Interviewer: The target is the LPS export ABC transporter periplasmic protein LptC from Bacteroidota, possibly a single domain of it: MISRTIKLHKILAAMLLGCFFVLSCENDMAEVQNLSQKSIGAEEGKDIESYLSQEGKVKAKLTAPLMLRYQRDSPRVEFPKTLRVDFYNDSTKVESKLFAKYGRYMENENKVFLRDSVIVFNMTGDTLLSNELYWDQLKAKFYTDKNVIIRKPDQKVYGTGLEADQDFKNITIRKVHDSYLDIPDSSFIGE

The starting nanobody, numbered sequentially, is: QVQLQESGGGLVQAGGSLRLSCAASGGTSDLSYMAWFRQAPGKAREFAAGIYLYVGITDYEDSVKGRFTISRDNAKNTMYLQMNSLKPEDTAVYYCAAVEDFGSYWDTFPLEYAYWGKGTQVTVSS

In silico complex, binder last:
Amino acid sequence: MISRTIKLHKILAAMLLGCFFVLSCENDMAEVQNLSQKSIGAEEGKDIESYLSQEGKVKAKLTAPLMLRYQRDSPRVEFPKTLRVDFYNDSTKVESKLFAKYGRYMENENKVFLRDSVIVFNMTGDTLLSNELYWDQLKAKFYTDKNVIIRKPDQKVYGTGLEADQDFKNITIRKVHDSYLDIPDSSFIGE
Amino acid sequence: QVQLQESGGGLVQAGGSLRLSCAASGGTSDLSYMAWFRQAPGKAREFAAGIYLYVGITDYEDSVKGRFTISRDNAKNTMYLQMNSLKPEDTAVYYCAAVEDFGSYWDTFPLEYAYWGKGTQVTVSS
Repeated sequence: MISRTIKLHKILAAMLLGCFFVLSCENDMAEVQNLSQKSIGAEEGKDIESYLSQEGKVKAKLTAPLMLRYQRDSPRVEFPKTLRVDFYNDSTKVESKLFAKYGRYMENENKVFLRDSVIVFNMTGDTLLSNELYWDQLKAKFYTDKNVIIRKPDQKVYGTGLEADQDFKNITIRKVHDSYLDIPDSSFIGE
Repeated sequence: QVQLQESGGGLVQAGGSLRLSCAASGGTSDLSYMAWFRQAPGKAREFAAGIYLYVGITDYEDSVKGRFTISRDNAKNTMYLQMNSLKPEDTAVYYCAAVEDFGSYWDTFPLEYAYWGKGTQVTVSS
């Protein structure tokens, strides 16, 4: 029967979502047809898996339980029920991973907006934490104007404003903080 | 409202093991990080171990690395702390704590945690 169609369907979905990662926004003619042919609402994709490839090598894999594509009122793609991204090195091994509770890609932009418990980490445990992060797919960079925490095995750095490469090789923090959270008086007993 | 309930504390000889549990109820799908803190008599409450619930990354205070293991069973909404090779200096009240937001300034101090259990006593005798 059609168990093989599931694999073909995933390949077709990956090609469509690959256009999502590759800068193609070709909605002018589809916009007119959508108004005349389809119910006005979001297109849904469930349990999606999408790949970004460059020069014949896979560079990223995005997975999410729910994808919503809106064709009207600020055309966009949303991932409202978490998303995960695996970033691959040149040897096609995962070098870092991203998690967020919410993601949004505005069509005709090459940036993904991420919020709510954003975590990016590499395979050695270096970790970036923020409640908000932009992923610039073309520059392969993360950035935010918000508070960030960089965790390494033996240290934490707290800051506001960040730009970082996807592989964590270069990290710039605009303002590094010496301030730390105080222990509440009711829970502090000693030193 | 998230509620946290610890169990599994008790008296154990040095070198022994205990397993602590923290059952979470109410609103738990919003939690992003859970941790164990401990407070020895006359001392400040200090971070012992934590886990990022969505990705499974763990963090440990240096004095417990290699001896303590934090884990979570998402289906049961329960976090565990397996404590091996216990020492008298591990004697403390152990608290379960949780947050929904970990983009704040840091996650190892009590101020950042919105939800706390009432604690469970661990006593390690010589």

Designer: All structures and outcomes here come from computer prediction, and real binding may differ.

Interviewer: What does D101N, in CDR3, do?

Designer: Predicted binding is stronger, making this the baseline. Asp101 hydrogen-bonds to the target's Asn131, whereas Asn101 bonds to the target's Lys101. The pose shifts, and the binder's Asp59 gains a salt bridge to LptC's Lys156. A neutral amide may sit better near the target's acidic Asp116.

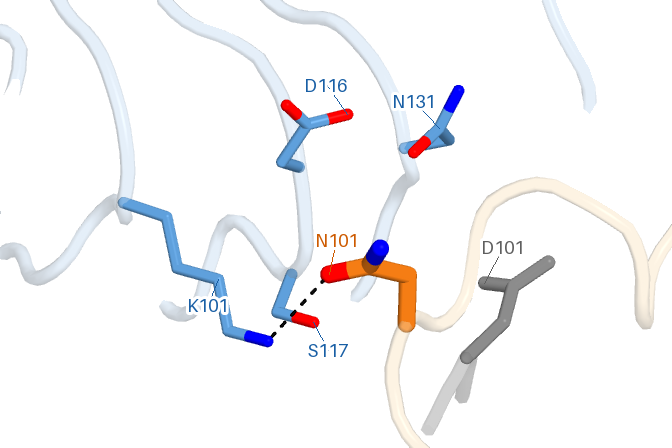
D101N with target Lys101, Asp116, Ser117 and Asn131; the old side chain is gray, the new one orange and the target blue. Throughout, dashed lines are the polar contacts of just the one model drawn; the text goes by what most predictions agree on, which may be fewer bonds.

Interviewer: And Y52Q, in CDR2?

Designer: Computed binding goes down. Tyr52 lies against the target's Ile119 and Leu129, while glutamine reaches only Ile119. The binder moves, and its Phe102 loses its packing there too. The ring probably covers this hydrophobic patch better than an amide can.

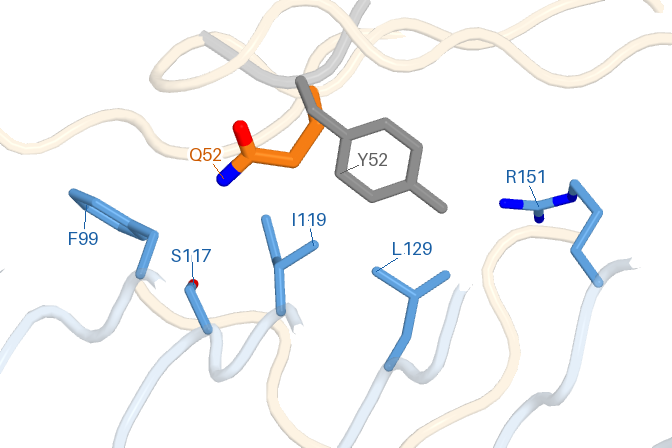
Y52Q with target Ile119 and Leu129.

Interviewer: What about V55L, in the same loop?

Designer: It is predicted to destabilize the complex severely. Val55 nestles against the target's Phe99, Ile119 and Phe121. With leucine, no reliable pose emerges, so I can only infer that the longer side chain doesn't fit.

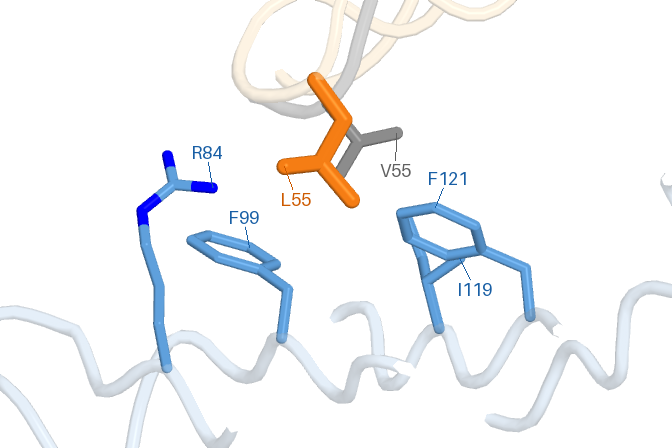
V55L laid onto the earlier pose, with target Phe99, Ile119 and Phe121.

Interviewer: How does L31I, in CDR1, fare?

Designer: Predicted binding is weaker. The pose changes, but neither residue touches the target consistently, so the contacts offer no explanation.

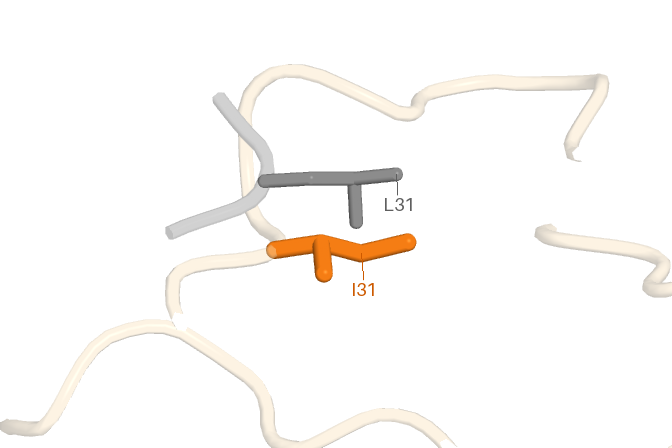
L31I, with no target residue close enough to draw.

Interviewer: What happens with D30L/N101D?

Designer: Computed binding goes down. Position 30 keeps its hydrogen bond to the target's Lys101, which uses the binder's backbone. The restored Asp101 only grazes that lysine, losing the bond asparagine makes. That fits the first step, though D30L could also contribute.

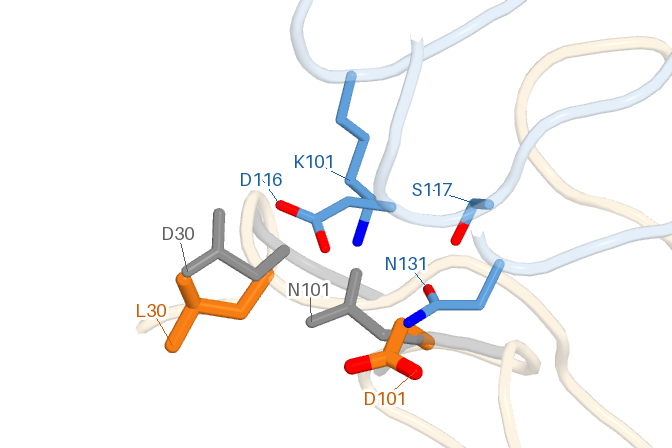
D30L/N101D with target Lys101, Asp116, Ser117 and Asn131.

Interviewer: And V55L/D59G?

Designer: Predicted binding is far weaker, with no trustworthy pose. Besides replacing the well-packed valine, this removes Asp59, which forms salt bridges with the target's Arg151 and Lys156. V55L is already very damaging alone, so the glycine's share is unknown.

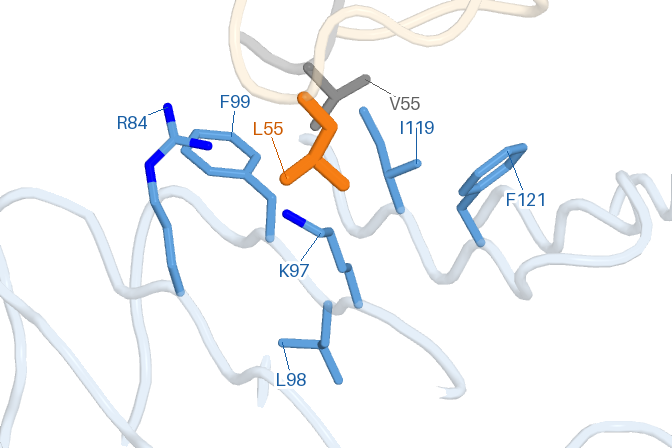
V55L from this pair, with target Phe99, Ile119 and Phe121.

Interviewer: What does F109Y do in CDR3?

Designer: Computed binding is essentially unchanged, and the baseline stays. Phe109 brushes the target's Ile183, and tyrosine brushes Tyr180 and Ser186 instead. The added hydroxyl finds no steady partner.

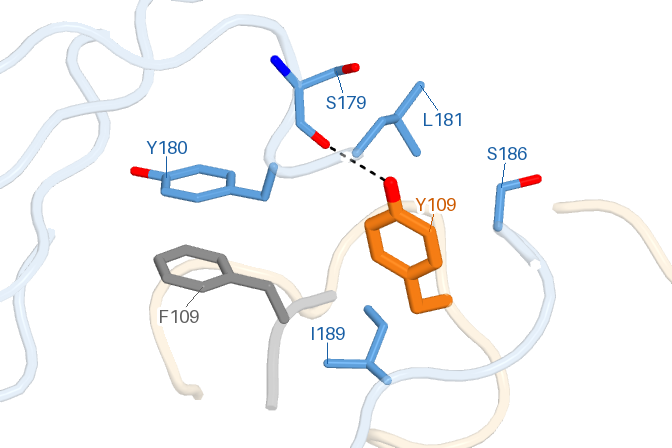
F109Y near target Tyr180 and Ser186, with the old binder laid onto the new pose.

Interviewer: And F102I?

Designer: Predicted binding holds level, so it isn't kept. Isoleucine retains the packing and backbone hydrogen bond with the target's Ser117, but loses the ring's contacts with Ile119 and Leu129. The binder's Phe109 now rests on LptC's Tyr180, perhaps compensating.

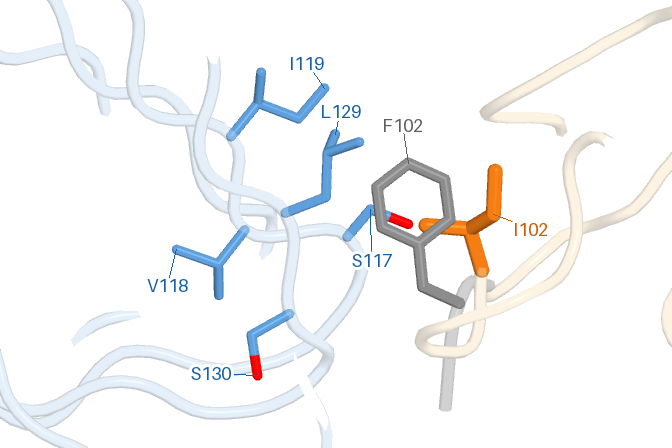
F102I with target Ser117, Ile119 and Leu129.

Interviewer: What about N101I?

Designer: It is predicted to leave the complex about as stable, so asparagine stays. The hydrogen bond to the target's Lys101 gives way to packing against its Asp116. In the shifted pose, the binder's Tyr105 also meets LptC's Ile183. That hydrogen bond appears replaceable.

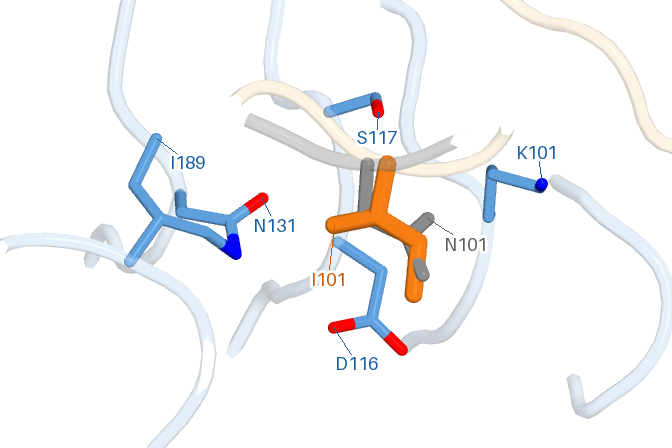
N101I with target Lys101 and Asp116.

Interviewer: And N101L?

Designer: Computed binding goes down sharply. Leucine makes no lasting contact, and the pose rearranges. Despite new contacts elsewhere, the binder loses the bonds from Asp30, Ser32 and Asp59 to the target's Lys101, Ser117 and Lys156, respectively. Since isoleucine is tolerated, shape is a likelier cause than hydrophobicity.

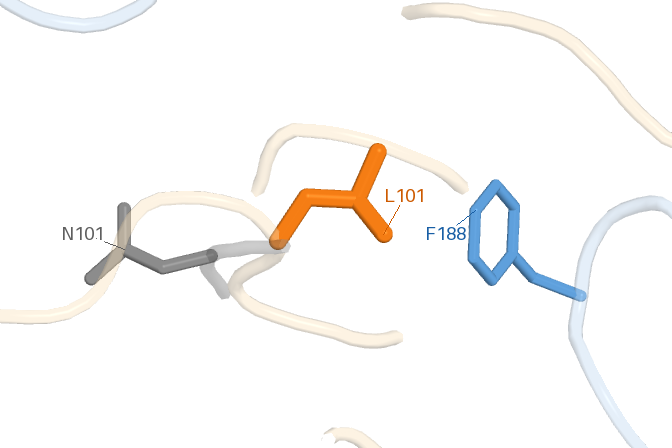
N101L near target Phe188, with the old binder laid onto the new pose.

Interviewer: How does F109H fare?

Designer: It is predicted to stabilize the complex and joins the baseline. Where phenylalanine only skims the target's Ile183, histidine packs against Tyr180. As the pose adjusts, the binder's Asp107 gains contact with LptC's Ile149, while Asp59 loses its salt bridge to Arg151. A smaller, polar ring may suit this edge, though Phe109 also reaches Tyr180 in variants that bring no gain.

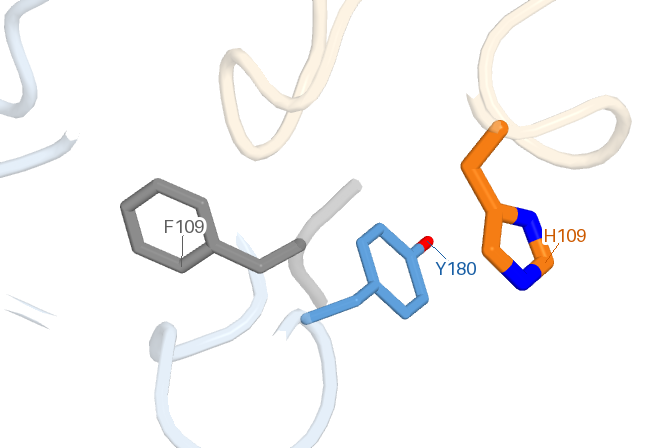
F109H with target Tyr180, the old binder laid onto the new pose.

Interviewer: What does Y105I do, also in CDR3?

Designer: Predicted binding is weaker. Tyr105 spans the target's Leu129, Ser130, Asn131, Asn147 and Ile149, and hydrogen-bonds to the Ser130 backbone. Isoleucine holds none of these, and the binder's Asp107 lets go of LptC's Ile149 and Tyr158. This partly polar surface seems to need tyrosine's reach and perhaps its hydroxyl.

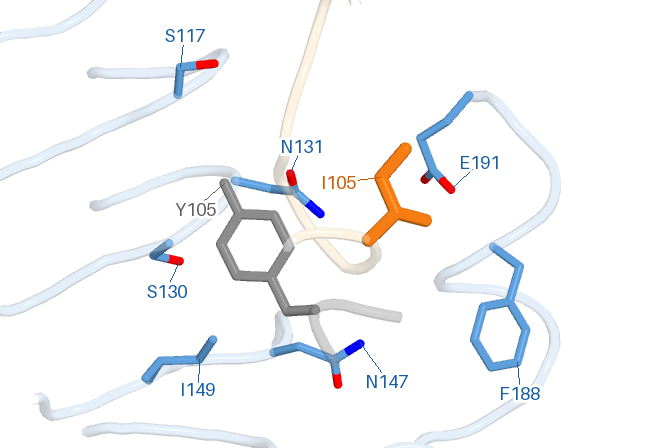
Y105I with target Ser130, Asn131, Asn147 and Ile149.

Interviewer: And Y33Q/L111E, in CDR1 and CDR3?

Designer: Computed binding goes up, and both enter the baseline. Position 33 has no consistent target contact before or after, and both residues at 111 just graze the target's Tyr180. The contacts don't account for the gain, and neither mutation can be credited alone.

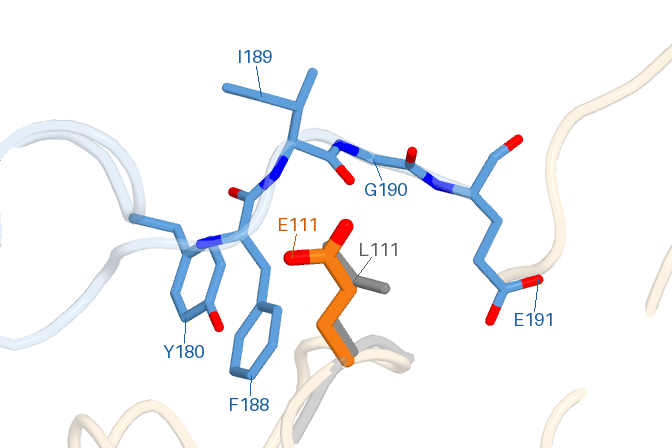
L111E from this pair, with target Tyr180 and Phe188.

Interviewer: What happens with Y54N/W106F?

Designer: The pair is predicted to destabilize the complex greatly. In CDR2, Asn54 keeps the backbone hydrogen bond to the target's Arg84 and the packing on Phe99, but loses tyrosine's contact with Lys101. In CDR3, Trp106 lies against the target's Tyr158, His177, Ser179, Tyr180 and Ile183, whereas phenylalanine ends up by Leu129 and Ile149 in an altered pose. Losing either large ring could be responsible.

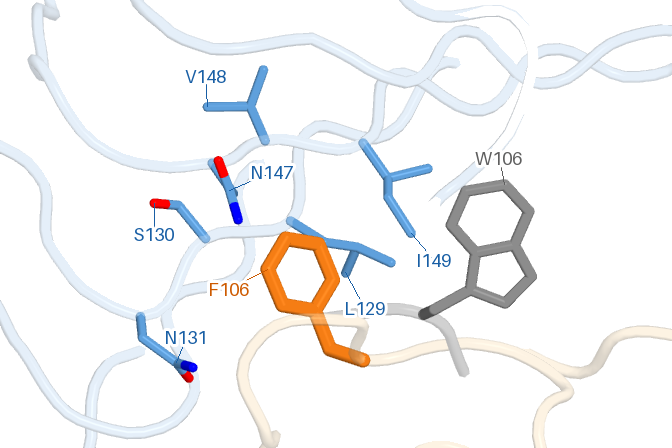
W106F from this pair, with target Leu129, Asn147 and Ile149, the old binder laid onto the new pose.

Interviewer: And Y54N/D59L?

Designer: Predicted binding is much weaker. Position 54 again loses its packing on the target's Lys101. Leu59 still touches LptC's Arg151, but cannot form aspartate's salt bridge with Lys156, and the pose shifts. Y54N is common to both steps, which casts suspicion on it without isolating it.

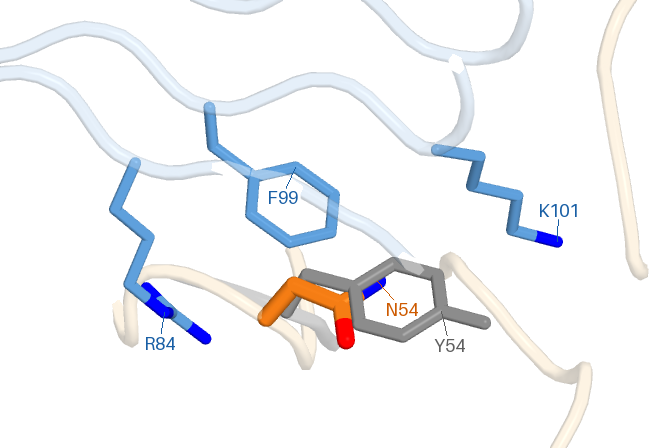
Y54N from this pair, with target Arg84, Phe99 and Lys101.

Interviewer: What about D107G/E111F?

Designer: Computed binding goes down steeply. Asp107 packs on the target's Ile149, forms a salt bridge with Lys156 and hydrogen-bonds to Tyr158. Glycine does none of this, and Phe111 makes no stable contact. The binder shifts, and its Tyr105 leaves LptC's Leu129 and Ser130. Losing the aspartate is the likelier cause, but the two effects aren't separated.

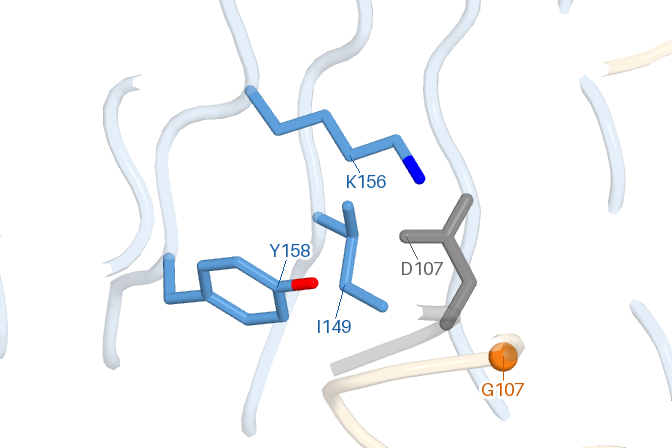
D107G from this pair, with target Ile149, Lys156 and Tyr158.

Interviewer: And S104T, in CDR3?

Designer: Predicted binding is about the same, so serine stays. Threonine keeps the backbone hydrogen bond to the target's Asn147 and the packing on Ile183. It adds contact with Tyr180 but loses the bond to the Asp185 backbone, while the binder's Asp59 regains its salt bridge with Arg151. These changes may cancel out.

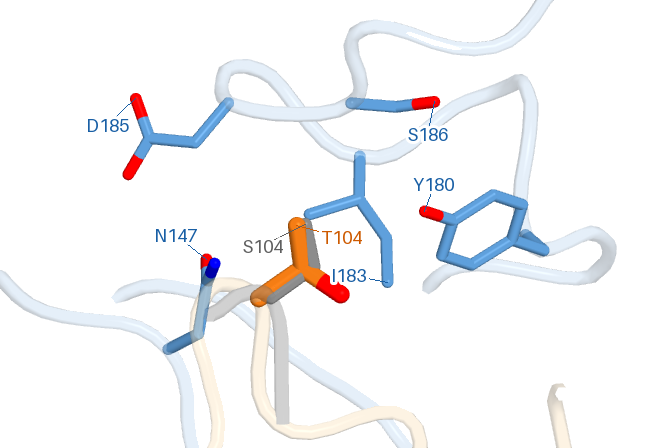
S104T with target Asn147, Tyr180, Ile183 and Asp185.

Interviewer: Which design comes out best overall?

Designer: The one carrying Y33Q/D101N/F109H/L111E. Its predicted binding is far stronger than the starting nanobody's, and its interface is modelled with confidence: QVQLQESGGGLVQAGGSLRLSCAASGGTSDLSQMAWFRQAPGKAREFAAGIYLYVGITDYEDSVKGRFTISRDNAKNTMYLQMNSLKPEDTAVYYCAAVENFGSYWDTHPEEYAYWGKGTQVTVSS

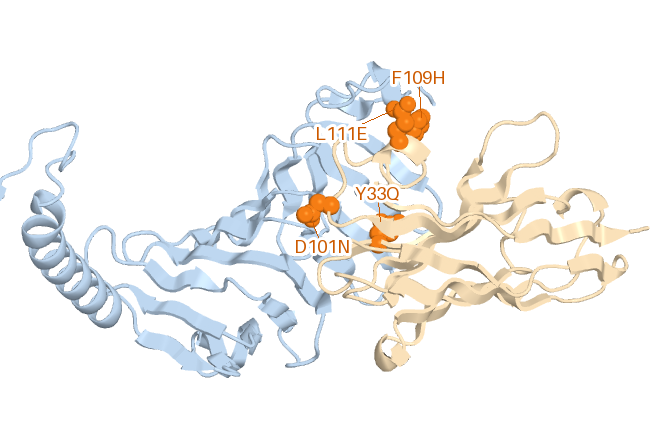
The final complex, with the target pale blue, the binder pale orange and the side chains that differ from the start as orange spheres.

Interviewer: So what does this target want from a binder?

Designer: The predictions favor close hydrophobic packing from CDR2 on the target's strands around Phe99, Ile119, Phe121 and Leu129. That means an aromatic ring at binder position 52, a compact valine at 55 and probably tyrosine at 54. In CDR3, they favor Tyr105 reaching the target's Ser130 backbone and histidine at 109 against its Tyr180. At 101, asparagine is preferred to aspartate, and in the final model it bonds to LptC's Ser117.

Evidence from paired mutations, which is less certain, supports keeping the binder's broad Trp106 against the target's Tyr158 and Tyr180, and its acidic Asp59 and Asp107 facing Lys156. Gln33 and Glu111 are favored together, for unclear reasons. Binder positions 102 and 104 tolerate the modest swaps tried. The predictions argue against leucine at 55 or 101, isoleucine at 31, and giving up the tyrosine rings at 52 and 105.